The surface this nanobody covers on flagellar assembly factor FliW, from a Thermoleophilia bacterium, spans two short helical stretches, a strand and several loops.

Target sequence: MTTIQVESTRFGPFDVESEIVLHFPQGMIGFPRQSDYVLIKQRDDSVFLWLHSTTDASLAFPVVLPWAFYWDYEVKLSDDDLGSIEVLNASQISILCVVNVGSDVRQGTINLFSPIVINNDNRTAKQVINTADGYSTRDRLFKAAGDPTPVAMHEGESRNVAILTQAA

Starting nanobody: QVQLVESGGGLVQPGGSLRLSCAASGFTFRDYNMNWYRQVPGQGLEWVTSILVIGVTHYADSVKGRFTVSRDNPKSTVSLQMNSLKPEDTGVYYCMARSILQYGLKHWGQGTQVTVSS

Numbering runs sequentially along each chain and follows no antibody scheme. Each trial makes one substitution in the parent, the best nanobody so far. All structures and binding effects here are computed, and only experiments could confirm them.

## Trial 1: H58S

Problem: H58 in CDR2 packs against target W71 and hydrogen-bonds to it. If the budget covers only improved binders, does H58S qualify?

Solution: It doesn't; predicted binding falls sharply. The variant cannot be placed reliably on the target, but serine is probably too small to replace the ring.

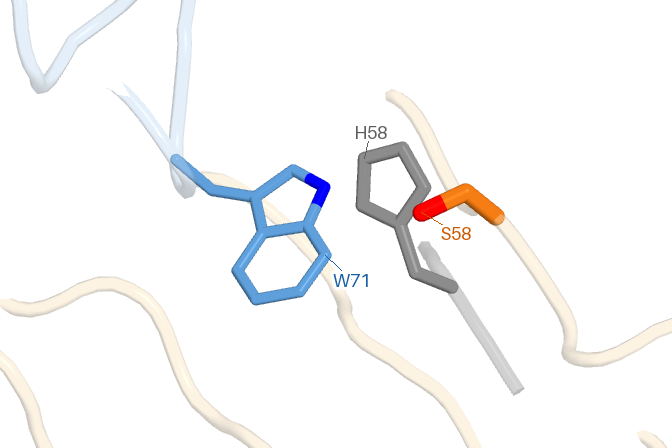
H58S beside target W71, with the old side chain gray, the new one orange and the target blue. Each close-up shows one of several predicted models, with close polar atoms joined by dashes; the text counts only contacts that most of the models share.

## Trial 2: Q102I

Problem: Q102 in CDR3 hydrogen-bonds to the backbone of target S91. Does Q102I bind better or worse than the parent?

Solution: Better; predicted binding improves, and Q102I is carried forward. Isoleucine gives up the bond and rests against S91, suggesting that nonpolar packing is worth more here.

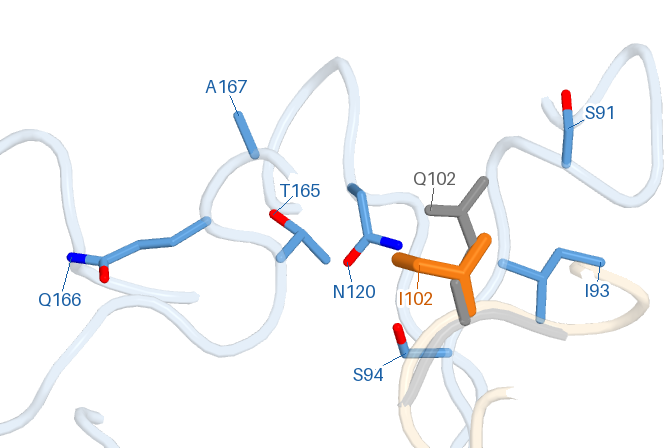
Q102I near target S91, I93, S94 and Q166.

## Trial 3: L52R

Problem: L52 in CDR2 lies against target W71. Should L52R go into affinity maturation?

Solution: No; it is predicted to undermine binding badly. Arginine hydrogen-bonds to the backbone of target A68 and F69, touches F69 and W71, and forms a salt bridge with D147. However, binder I54 and I100 both lose target A68, and that packing may matter more than the new bonds.

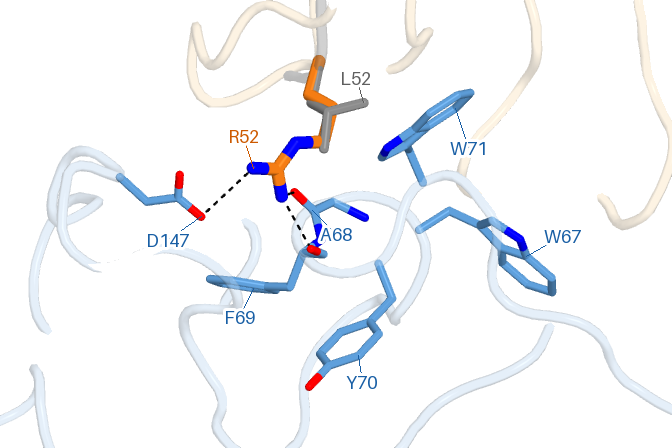
L52R among target A68, F69, W71 and D147.

## Trial 4: S50N

Problem: S50 in CDR2 only grazes target W71. Does S50N earn a place in a budget reserved for gains?

Solution: It does; computed binding goes up, and S50N joins Q102I in the parent. Asparagine also just grazes W71, so the contacts leave the gain unexplained.

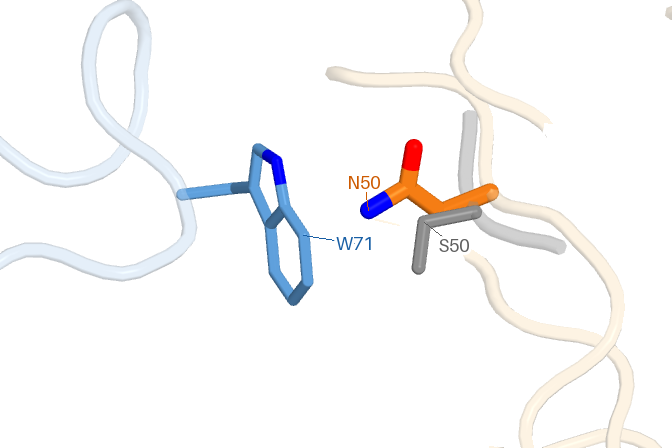
S50N beside target W71.

## Trial 5: V53H

Problem: V53 in CDR2 sits against target A68. Would V53H bind better or worse?

Solution: Much worse, by prediction. Histidine meets target V47 instead, while binder I54 loses target V47 and P150. The larger ring probably crowds its neighbor.

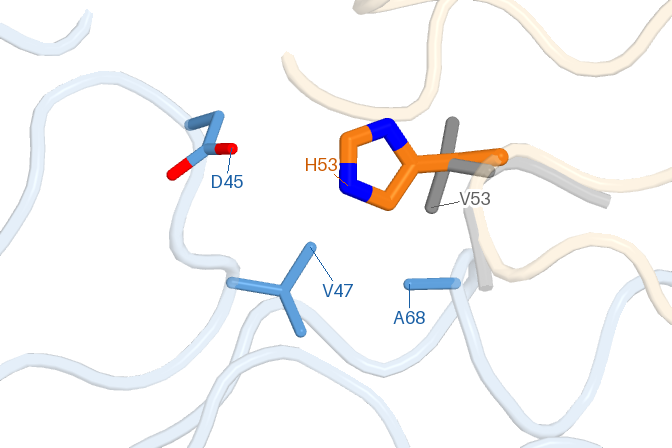
V53H near target D45, V47 and A68.

## Trial 6: Y103E

Problem: Y103 in CDR3 contacts target W67, A90 and I93, and its backbone hydrogen-bonds to that of I93. Does Y103E belong in the maturation round?

Solution: No; modelled binding weakens. Glutamate keeps only the W67 contact, and its charge likely suits this hydrophobic patch poorly.

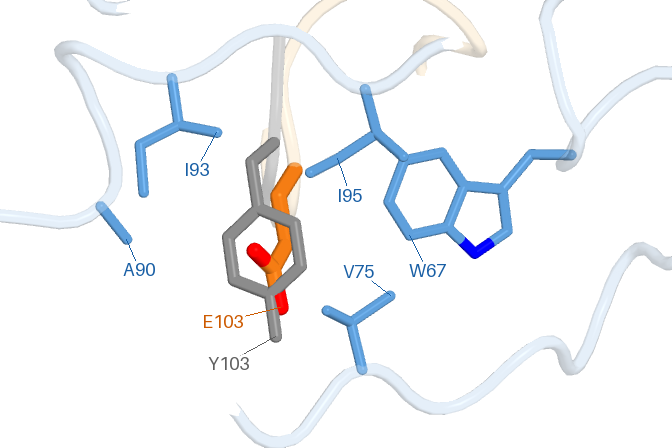
Y103E among target W67, A90 and I93.

## Trial 7: I102N

Problem: In the parent, I102 of CDR3 touches target S91 and Q166. Does I102N qualify as an improvement?

Solution: It doesn't; predicted binding goes down. Asparagine finds no stable contact and the nanobody shifts. Binder L101 and Y103 lose their backbone hydrogen bonds to target S94 and I93, and Y103 leaves target A90. Isoleucine may therefore help hold its neighbors against the strand.

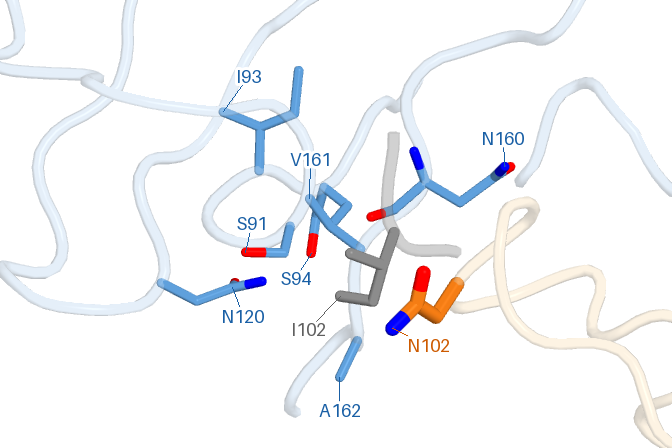
I102N near target S91, I93, S94 and N120.

## Trial 8: I102S

Problem: I102S puts a smaller polar residue where isoleucine meets target S91 and Q166. Is it better or worse than the parent?

Solution: Worse; computed binding drops steeply. Serine only brushes Q166, and the same two backbone bonds disappear. This supports the idea that the loop benefits from nonpolar bulk here.

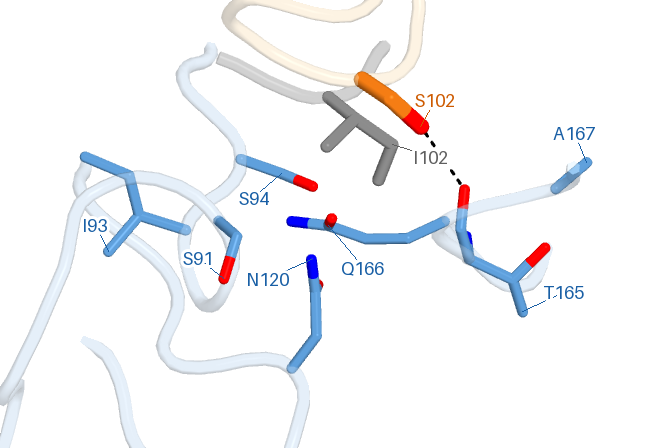
I102S near target S91, I93, S94 and Q166.

## Trial 9: R30I

Problem: R30 in CDR1 lightly touches target D44 and D45. Should R30I go into maturation?

Solution: It is optional; predicted binding is about the same, and the parent stays. Isoleucine touches both aspartates just as lightly, so the positive charge apparently adds little.

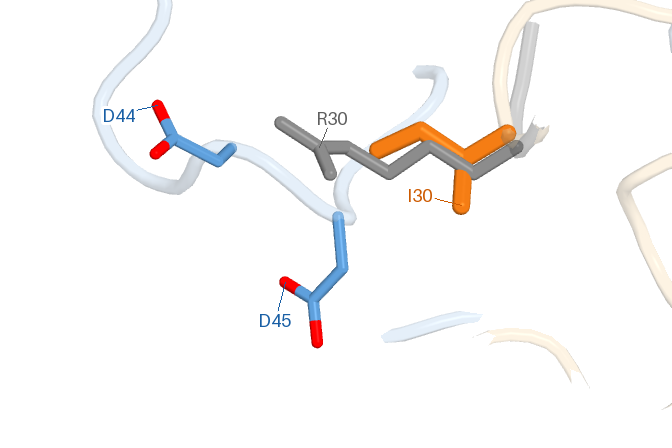
R30I beside target D44 and D45.

## Trial 10: G55Y

Problem: G55 in CDR2 scarcely reaches target P148. Is G55Y worth funding as an improvement?

Solution: It isn't; modelled binding is flat. Tyrosine packs against P148, but binder V56 loses that contact, so one seems simply to replace the other.

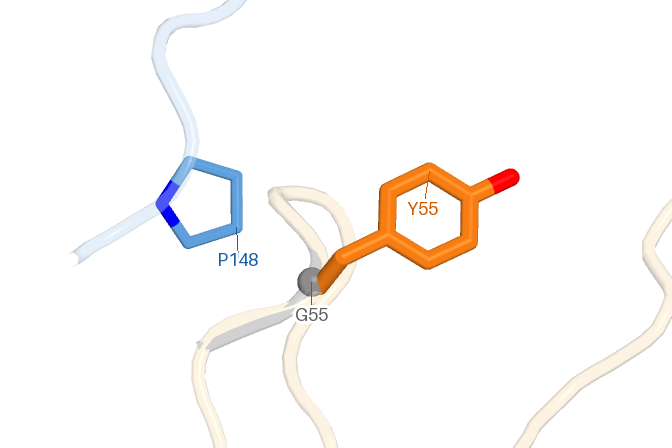
G55Y beside target P148.

## Trial 11: L101D

Problem: L101 in CDR3 rests on target L65 and makes a backbone hydrogen bond to target S94. Would L101D bind better or worse?

Solution: Worse; predicted binding drops. The nanobody shifts, and aspartate instead makes a backbone hydrogen bond to target R159, which now lies near the like-charged binder R98. Binder I54 and I102 gain target F142 and W67, but binder W47, I54 and V56 lose target W71, P150 and D147, respectively. A charge beside the nonpolar target L65 plausibly drives the rearrangement.

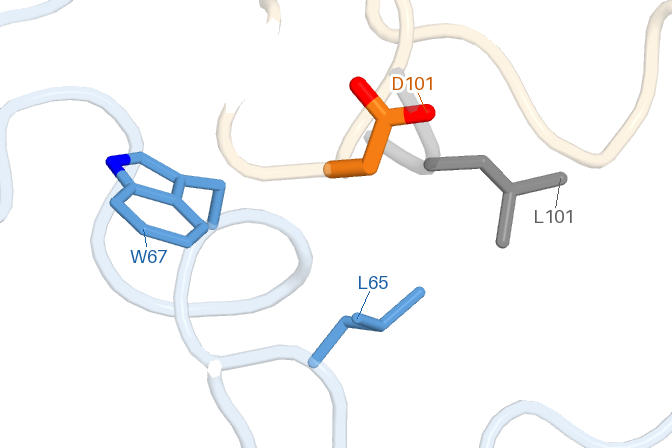
L101D near target L65 and W67, with the old binder laid onto the new pose.

## Trial 12: Y32I

Problem: Y32 in CDR1 hydrogen-bonds to target Q166. Should Y32I advance to maturation?

Solution: No; it is expected to weaken binding. Isoleucine makes no lasting contact, and binder I54 loses target P150. Tyrosine's reach and hydroxyl are probably what is missed.

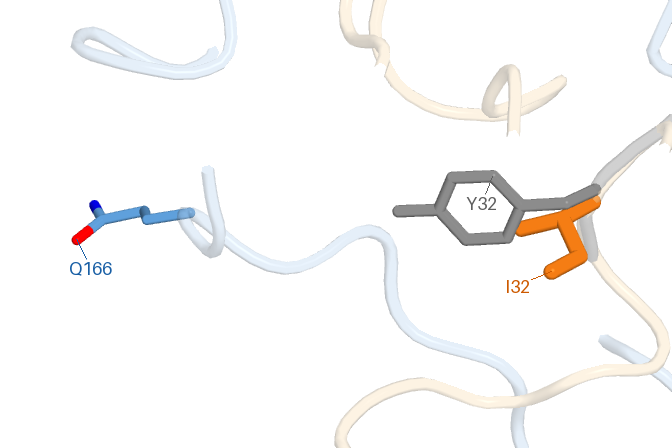
Y32I beside target Q166.

## Trial 13: R30W

Problem: R30W places a large ring where arginine in CDR1 skims target D44 and D45. Does it qualify on a gains-only budget?

Solution: It doesn't; computed binding holds level. Tryptophan packs against both aspartates and hydrogen-bonds to the D44 backbone, while binder V56 loses target P148. The changes may cancel, or contacts with this acidic loop may count for little.

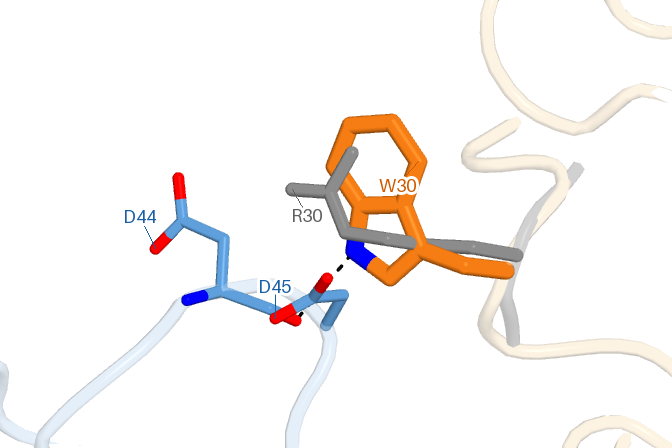
R30W beside target D44 and D45.

## Trial 14: Y103W

Problem: Y103 in CDR3 nestles among target W67, A90 and I93. Would Y103W bind better or worse?

Solution: Neither; the prediction is about the same, so tyrosine stays. Tryptophan keeps those contacts and the backbone bond, and adds target V75, L77 and I95. Either aromatic ring appears sufficient.

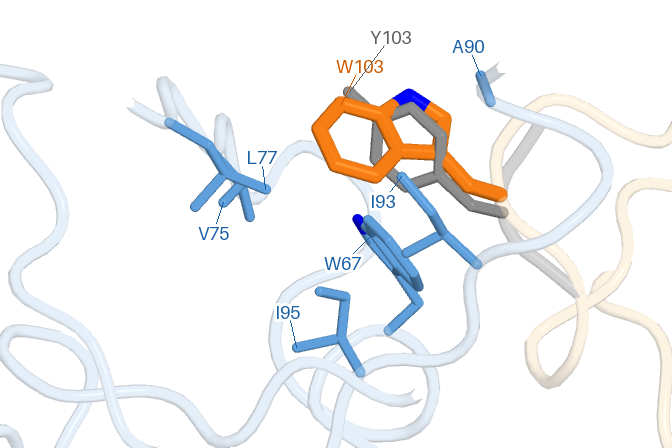
Y103W among target W67, V75, L77, A90, I93 and I95.

## Trial 15: H58I

Problem: In the current parent, H58 of CDR2 packs against target W71 without the initial hydrogen bond. Is H58I one for the maturation round?

Solution: No; predicted binding declines. Isoleucine still meets W71, but binder W47, I54 and V56 lose target W71, P150 and P148, respectively. Its branched shape may unsettle the surrounding packing.

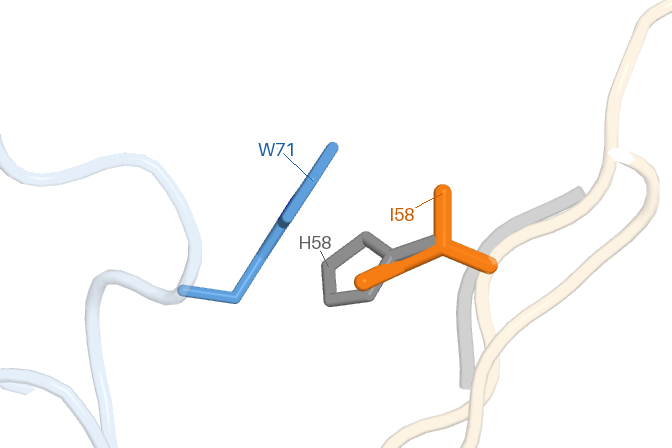
H58I beside target W71.

## Trial 16: V56A

Problem: V56 in CDR2 lies against target D147 and P148. Does V56A make the cut if only gains count?

Solution: It doesn't; modelled binding is flat, and valine stays. Alanine keeps only D147, suggesting that the P148 contact is dispensable.

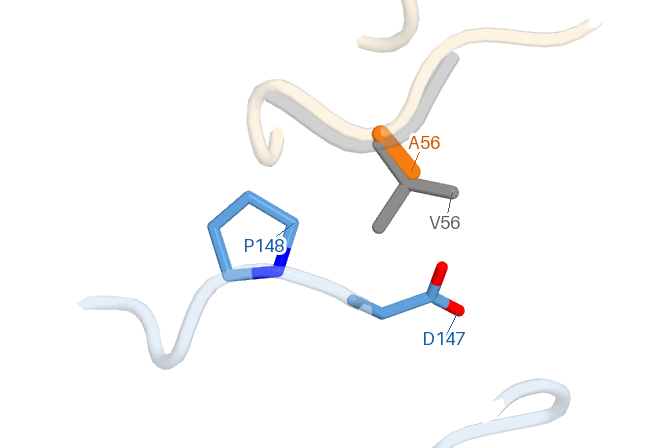
V56A beside target D147 and P148.

## Trial 17: H58F

Problem: H58F exchanges the CDR2 ring that leans on target W71 for another aromatic ring. Does it bind better or worse than the parent?

Solution: Far worse, by prediction. Phenylalanine also packs against W71, so the contacts don't explain the drop. Since serine and isoleucine lose too, histidine's combination of shape and polarity may be what matters.

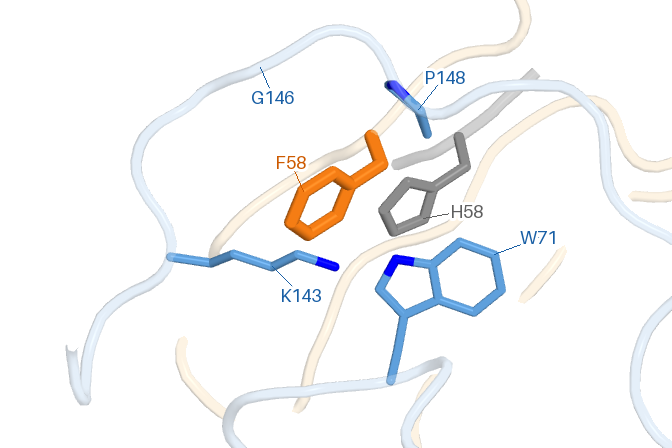
H58F near target W71, K143, G146 and P148.

## What this target wants

The best design is S50N/Q102I, which has a confidently modelled interface and is predicted to bind far better than the starting nanobody.

Final sequence: QVQLVESGGGLVQPGGSLRLSCAASGFTFRDYNMNWYRQVPGQGLEWVTNILVIGVTHYADSVKGRFTVSRDNPKSTVSLQMNSLKPEDTGVYYCMARSILIYGLKHWGQGTQVTVSS

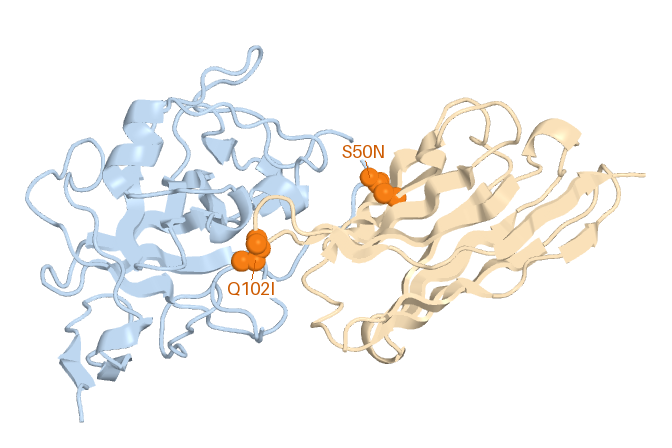
The final complex, with the target pale blue, the binder pale orange and the S50N/Q102I side chains as orange spheres.

In CDR3, the predictions favor hydrophobic side chains: I100 and L101 against target L65, isoleucine at 102 against target S91, and tyrosine or tryptophan at 103 among target W67, A90 and I93. They also favor preserving the backbone hydrogen bonds from this loop to target I93 and S94.

Around target W71, they favor leucine at 52, histidine at 58 and asparagine at 50, alongside framework W47. Binder V53 and I54 cover target A68, while binder Y32 and N33 hydrogen-bond to target Q166 and the W67 backbone. The roles of binder N33, W47, I54 and I100 rest on modelled contacts alone, since none is substituted.

The predictions argue against arginine at 52, a bulky ring at 53, acidic residues at 101 or 103, small polar residues at 102, and the tested replacements of binder Y32 and H58. Positions 30, 55 and 56 tolerate the substitutions tried but gain nothing. On this surface, a new contact is best judged together with what its neighbors lose.